Q: The target is the C-type lectin domain family 3 member A homolog from Branchiostoma.

Target sequence: MKLRETCYKIFYNMKTFYQAGAACRGSAQGGTLAMPRDSETNDFLRAKLNGVYRYFWFGLTYLHREGRSIWIDGTPLSPDKFNAYDLGKPDNQGDCVAYCTSTKIPMWGNGPCLWRAPYICQIIPGQG

Starting minibinder: PIHLEKFSDAQRLAYYTLKKVAEMRKSPEASEQQIQDAFDFFLILAESQDPKFVEYLIKELLN

Computed backbone of the complex, before any changes:
């Protein structure tokens, strides 16, 4: 799957958030968990999710002790930027963020990082 | 003491990830694989960090 210059792939083998991050890194040079930073990317990804699976990891964390959301590349999710958190999220249920497919339109929810779920990787193929 | 207010967001993420590793190492319920997976993720985060900062975190949190 490709949107603009970024390729995305959904992996259905169940992994913890940590395992998913490493798997994305190992699947391709420059691979990471997906980071949907705008509504276009978010809509593109959530349209591809198979609702048989409840959660899909992507590359966002929530540091609940500080009330901060941080993308895994270290950039902050500022309060004035796009996010797709469901009502009442993020909360203190866990520090790792996934798409939740319990609603007709998948939204972001946070949960325990050791839960196993499918995950979404991204790569930006050679720029040139 | 560690002064989080002076850390960048990337440094905070690395700090909390390694702190989780430290907590898991002290827990009888965390498996060696779970600990290793979290530490490997910390190392991925650390690739873009100042090596001296990474060494400082390891010394302070995994002592």
């Amino acid at each position: 799957m490709k949107l603009r210059e970024t390729c995305y792939k959904i992996f259905y083998n169940m992994k913890t958030f940590y395992q998913a991050g490493a798997a994305c890194r190992g699947s391709a040079q420059g691979g990471t968990l997906a980071m949907p930073r705008d509504s276009e990317t978010n809509d593109f990804l959530r349209a591809k999710l198979n609702g048989v699976y409840r959660y899909f990891w992507f590359g966002l964390t929530y540091l609940h002790r500080e009330g901060r959301s941080i993308w895994i590349d270290g950039t902050p999710l500022s309060p004035d930027k796009f996010n797709a958190y469901d009502l009442g999220k993020p909360d203190n249920q866990g520090d790792c963020v996934a798409y939740c497919t319990s609603t007709k339109i998948p939204m972001w929810g946070n949960g325990p990082c050791l839960w196993r779920a499918p995950y979404i990787c991204q790569i930006i193929p050679g720029q040139g | 003491p560690i002064h989080l207010e002076k850390f960048s967001d990337a440094q905070r993420l690395a700090y909390y990830t390694l702190k989780k590793v430290a907590e898991m190492r002290k827990s009888p319920e965390a498996s060696e694989q779970q600990i290793q997976d979290a530490f490997d993720f910390f190392l991925i985060l650390a690739e873009s960090q100042d090596p001296k900062f990474v060494e400082y975190l390891i010394k302070e949190l995994l002592n």

A: However plausible, the structures and binding effects described here are computed predictions, not measurements.

Q: Binder Asp9 forms a salt bridge with target Arg68, Asp37 hydrogen-bonds to target Gln19, and Phe41 nestles against target Phe17, Tyr18, Gly21 and Ile72. Do D9S, D37F and F41K together reduce affinity?

A: Yes, predicted affinity falls sharply, with no reliable bound structure, so the starting design remains the parent sequence. Lysine probably suits Phe41's nonpolar site poorly, though no substitution is tested alone.

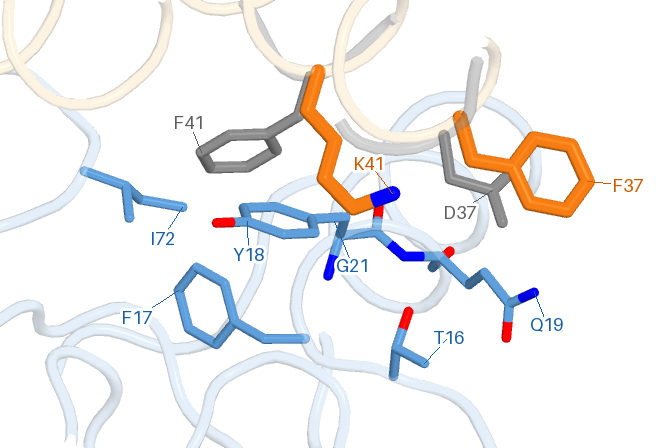
F41K and D37F are overlaid on the earlier pose near target Phe17, Tyr18, Gln19 and Ile72, with old side chains gray, new ones orange and target residues blue. Here and below, any dashes link polar atoms that lie close in one sampled model; the description keeps to bonds found in a majority of the models.

Q: Binder Leu4, in a loop, grazes target Glu66, and Gln34 on helix 2 grazes target Leu114. Is the L4N, Q34R variant worse at binding?

A: Yes, it is predicted to be far worse and is dropped. Its placement is uncertain, and such faint original contacts do not explain the loss.

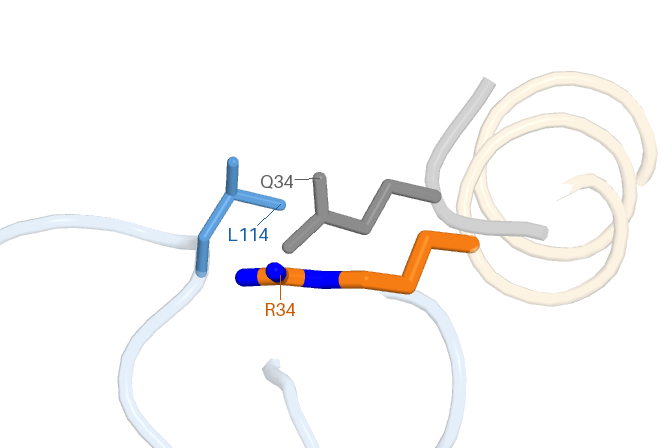
Q34R is shown beside target Leu114.

Q: L4Y changes the same loop residue, while K20L replaces a helix 1 lysine that brushes target Tyr18. Does this variant bind less or more avidly?

A: Much less avidly, by prediction, so the parent sequence stays. No dependable complex emerges to show why.

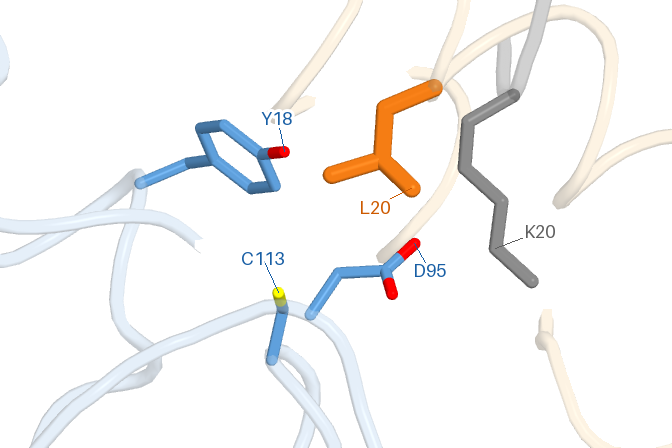
K20L is shown with target Tyr18, Asp95 and Cys113.

Q: Besides its salt bridge, binder Asp9 touches target Ile70 and Pro76; binder Ser48 and Gln49, where helix 2 ends, make no steady contact. Following D9S, S48K and Q49L, how does binding compare?

A: It is predicted to improve, and this becomes the parent sequence. Ser9 loses the salt bridge but keeps the packing, Lys48 grazes target Asp73, and Leu49 makes no lasting contact. The bridge therefore seems dispensable, though the source of the gain is unclear.

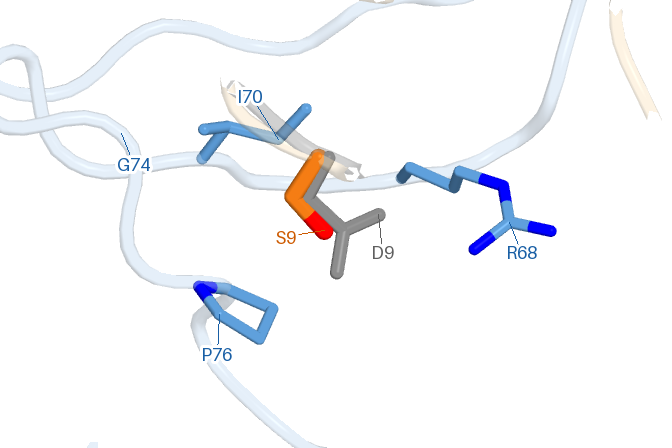
D9S is shown with target Arg68, Ile70, Gly74 and Pro76.

Q: Binder Ser9 rests on target Ile70 and Pro76, Leu13 on target Thr61, Ile70 and Ile72, and Glu47 pairs with target Arg25. Would S9W, L13Q and E47Y help or hurt?

A: They are predicted to hurt badly and are discarded. No trustworthy pose remains; crowding at position 9, polarity at 13 and the missing charge at 47 could each contribute.

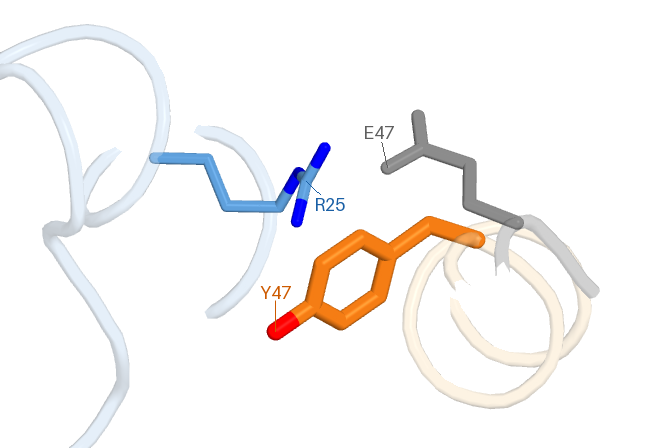
E47Y is shown beside target Arg25.

Q: Binder Ser8 is a loop residue without steady contacts. Arg12 on helix 1 forms a salt bridge with target Glu66 but lies near the like-charged target Arg68. Which binds more tightly, the S8N, R12L variant or the parent sequence?

A: The variant is expected to, and both substitutions carry forward. Leu12 lies against target Leu63, Glu66 and Arg68, while Asn8 remains unengaged. Binder Ser9 gains a hydrogen bond to the target's Gly74 backbone, and Leu13 loses target Ile72. Leucine may fit the hydrocarbon portions of its neighbors better than arginine does, although S8N could also matter.

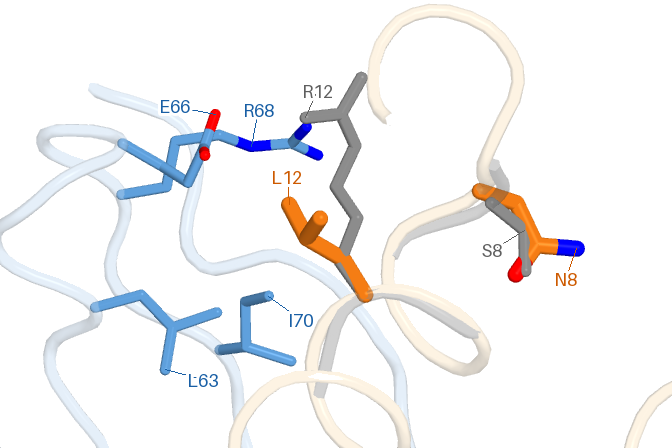
R12L and S8N are shown with target Leu63, Glu66, Arg68 and Ile70.

Q: Binder Pro1 has no steady partner, and Ala38 on helix 2 touches target Tyr18. Do P1G and A38V reduce affinity?

A: No, computed affinity increases, making this the parent sequence. Val38 still meets target Tyr18, and Gly1 stays free. Valine may cover the aromatic ring more fully, but this step cannot separate the two substitutions.

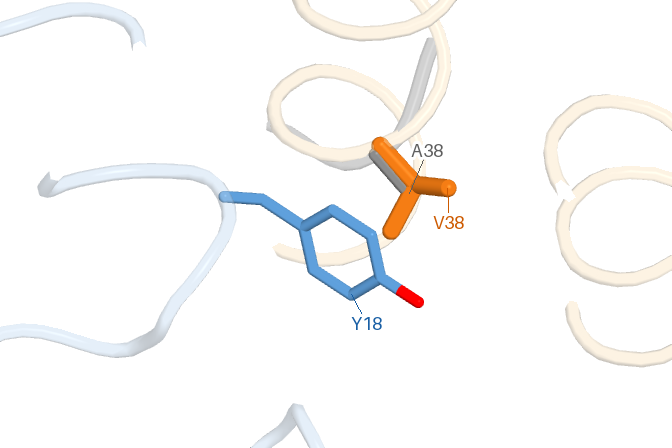
A38V is shown beside target Tyr18.

Q: Binder Leu13 touches target Thr61 and Ile70, Val38 touches target Tyr18, and Lys19 now has no steady contact. Is the L13F, K19R, V38P variant worse at binding?

A: Yes, far worse in the prediction, and it is not kept. The binder shifts: Phe13 additionally reaches target Trp71, Ile72 and Gly74, while Ser9 leaves target Ile70 and Pro76. Arg19 pairs with target Glu66 but approaches the positive target Arg65. Pro38 still touches target Tyr18, yet may distort its helix, and the bulky phenylalanine may displace the binder.

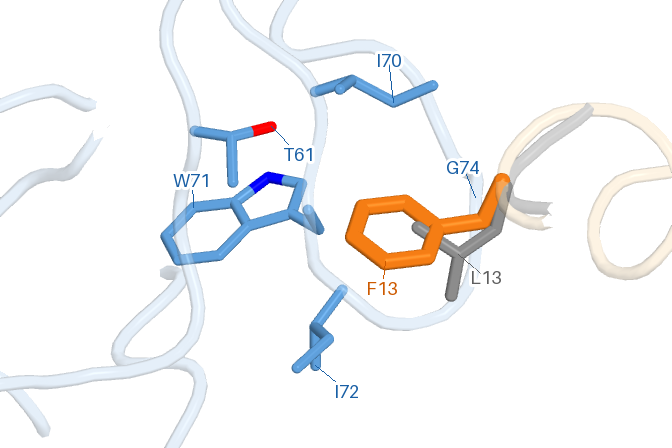
L13F is shown with target Thr61, Ile70, Trp71, Ile72 and Gly74, with the old binder overlaid on the new pose.

Q: Binder Ala10 sits against target Gly74, their backbones hydrogen-bonded. With A10L, plus K19V at the unengaged lysine, does the variant bind less or more avidly?

A: About equally avidly, as modelled, so the parent sequence stays. Leu10 keeps both interactions, plausibly because a backbone bond needs no particular side chain. Binder Lys48 gains a hydrogen bond to the target's Asp73 backbone, while binder Asp37 and Phe41 lose some packing.

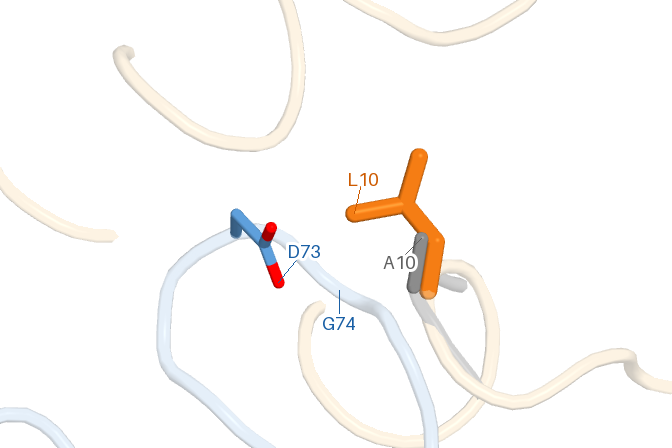
A10L is shown with target Asp73 and Gly74.

Q: Binder Leu13 leans on target Thr61 and Ile70, and Leu45 on helix 2 skims target Ile72. Following L13E and L45P, how does binding compare?

A: Predicted binding is far worse, with no reliable placement, and both are dropped. A charge on a largely nonpolar patch and a proline within a helix are both plausible causes.

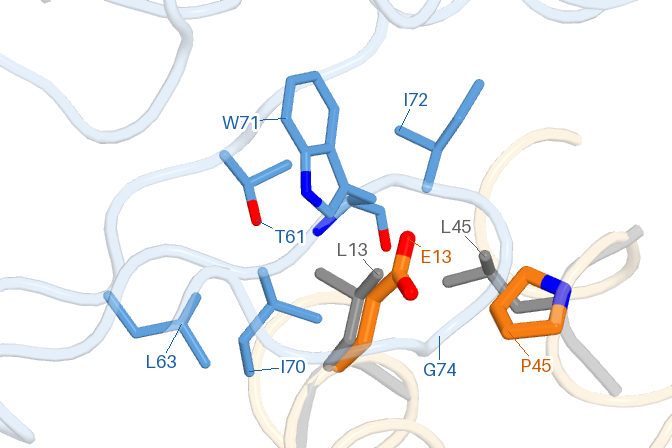
L13E and L45P are overlaid on the earlier pose near target Thr61, Ile70 and Ile72.

Q: Binder Leu12 now touches target Glu66 and Arg68, while binder Glu23 and Gln34 lack steady contacts. Would L12K, E23D and Q34D help or hurt?

A: Neither, really: predicted binding is similar, and the parent sequence stands. Lys12 forms a salt bridge with target Glu66 but sits near target Arg68, so attraction and repulsion may offset each other. Asp34 reaches target Leu114, and binder Ser9 loses its hydrogen bond.

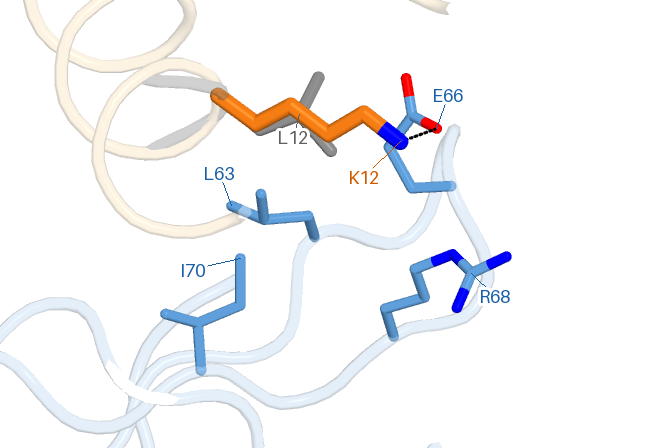
L12K is shown with target Leu63, Glu66, Arg68 and Ile70.

Q: L12I changes that same leucine, and V38L replaces the valine against target Tyr18. Which binds more tightly, this variant or the parent sequence?

A: The parent sequence, by a wide predicted margin, so it stays. Ile12 only grazes its target neighbors. Leu38 keeps target Tyr18, but binder Tyr16, Phe41 and Ile44 lose target Arg65, Gly21 and Ala22, respectively. Branching near the backbone at 12 or extra length at 38 may spoil the fit.

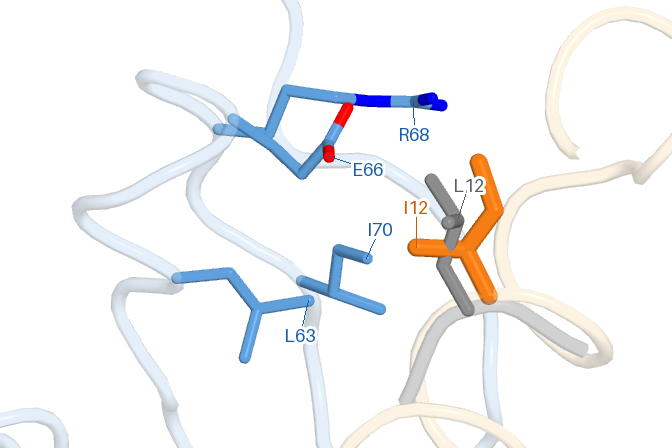
L12I is shown with target Leu63, Glu66, Arg68 and Ile70.

Q: Binder Lys20 brushes target Tyr18 and Leu114, and Leu45 brushes target Ile72. Do K20R and L45E reduce affinity?

A: Yes, computed affinity drops steeply, and neither is kept. Arg20 hydrogen-bonds to target Tyr18, but Glu45 has no steady partner, and helix 2 loses packing against target Gln19, Gly21 and Ala22. A charge at 45 may unsettle that helix.

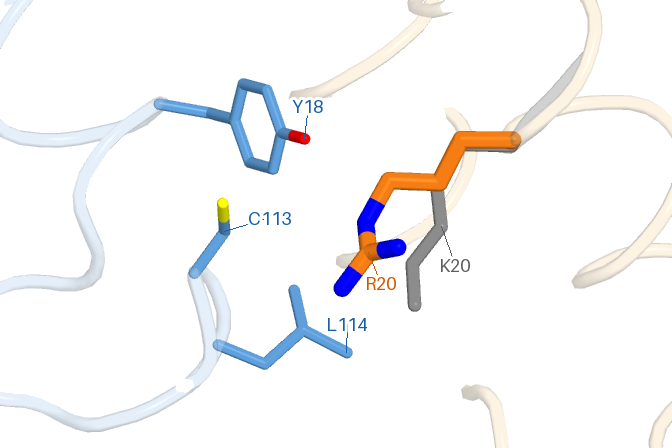
K20R is shown with target Tyr18, Cys113 and Leu114.

Q: Binder Tyr16 on helix 1 lies against target Leu63, Arg65 and Glu66, hydrogen-bonding to the glutamate, while Glu47 pairs with target Arg25. Is the Y16W, E47A variant worse at binding?

A: Yes, it is predicted to be worse and is set aside. Trp16 touches target Leu63 and Asp95 without the hydrogen bond, and Ala47 cannot form the salt bridge. Either loss could matter, as could helix 2 losing target Gly21 and Ala22.

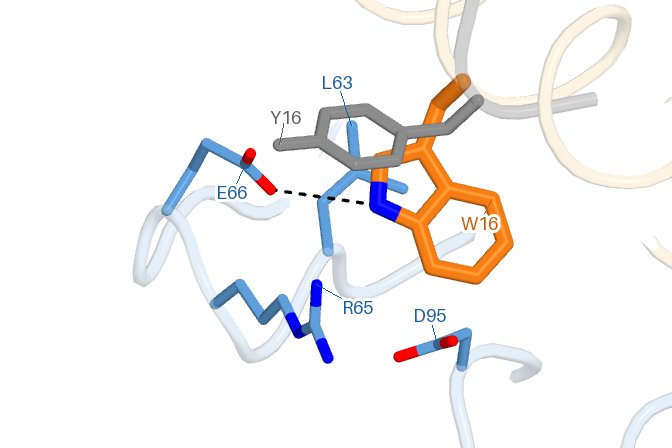
Y16W is shown with target Leu63, Arg65, Glu66 and Asp95.

Q: Binder Leu12 meets target Glu66 and Arg68, Asp37 bonds to target Gln19, and Glu47 to target Arg25. Does the L12F, D37E, E47T variant bind less or more avidly?

A: Far less avidly, as modelled, so it is dropped. Glu37 keeps its hydrogen bond, but Thr47 loses the salt bridge. Phe12 adds target Leu63, and binder Tyr16 trades target Arg65 and Glu66 for Asp95, perhaps pushed by the new ring.

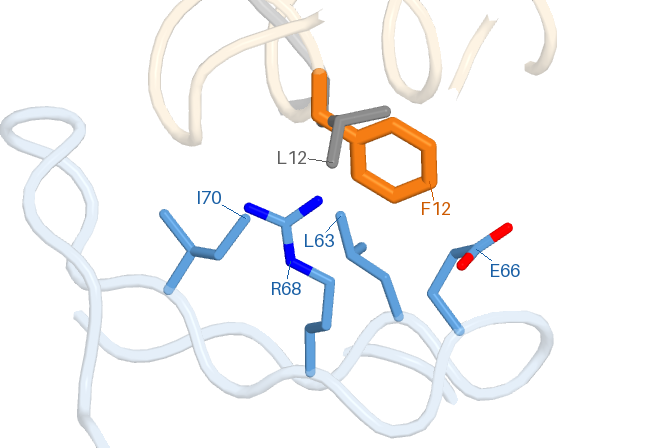
L12F is shown with target Leu63, Glu66, Arg68 and Ile70.

Q: Binder Leu13 covers target Thr61 and Ile70, Ile44 covers target Ala22 and Arg25, and Glu47 pairs with that arginine. Following L13N, I44V and E47L, how does binding compare?

A: It is expected to be much worse, leaving the parent sequence unchanged. Asn13 retains only target Ile70, Val44 only target Arg25, and Leu47 has no steady contact. Thinner packing and the lost salt bridge probably add up.

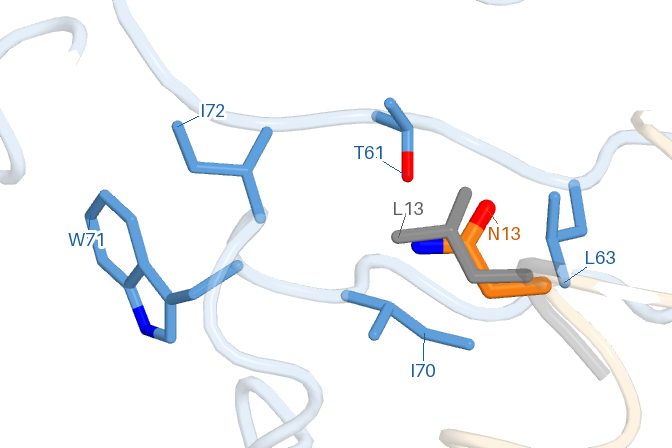
L13N is shown with target Thr61, Leu63, Ile70 and Ile72.

Q: L13V shortens the same leucine, and L45E replaces the one skimming target Ile72. Would they help or hurt?

A: They hurt predicted binding greatly and are discarded. Val13 keeps only target Ile70, Glu45 grazes target Ile72, and binder Ser9 and Ala10 lose their hydrogen bonds to target Gly74. Valine may be too short to seat helix 1, though Glu45 may share the blame.

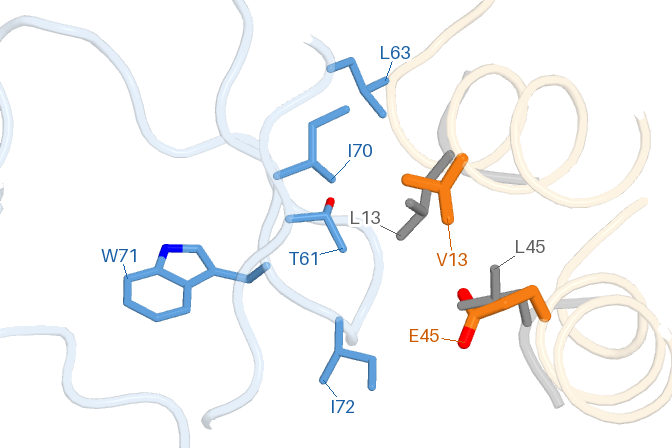
L13V and L45E are shown with target Thr61, Ile70 and Ile72.

Q: Which design comes out best overall?

A: The one carrying P1G, S8N, D9S, R12L, A38V, S48K and Q49L. Its interface is confidently modelled, and it is predicted to bind far better than the start.

Final sequence: GIHLEKFNSAQLLAYYTLKKVAEMRKSPEASEQQIQDVFDFFLILAEKLDPKFVEYLIKELLN

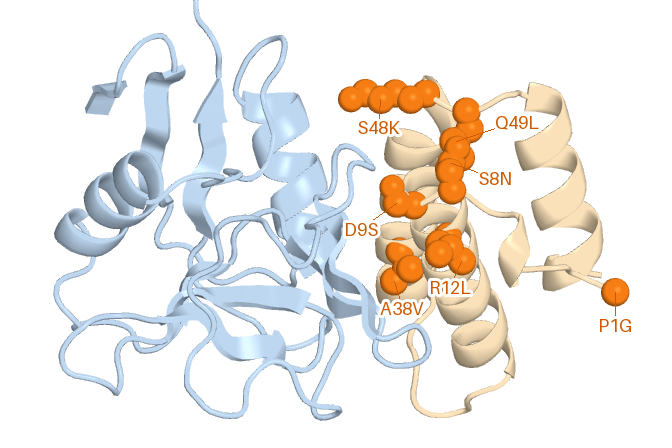
The final complex is shown with the target pale blue, the binder pale orange and side chains that differ from the start as orange spheres.

Q: What does this target want from a binder?

A: Every step combines substitutions, so individual preferences are inferences. On helix 1, the predictions favor a small Ser9 against target Ile70 and Pro76, with Ser9 and the backbone at 10 hydrogen-bonding to target Gly74. They favor leucine at 12 against target Glu66 and Arg68, leucine at 13 against target Thr61 and Ile70, and Tyr16 bonding to target Glu66.

On helix 2, they favor Asp37 bonding to target Gln19, a compact Val38 on target Tyr18, an aromatic Phe41 among target Phe17, Tyr18, Gly21 and Ile72, a nonpolar Ile44 over target Ala22, and an acidic Glu47 facing target Arg25.

Leucine at 10 and lysine at 12 appear tolerated. The predictions disfavor variants that replace Leu13, Phe41 or Glu47, put isoleucine or phenylalanine at 12, place an acid at 45, or introduce proline into helix 2.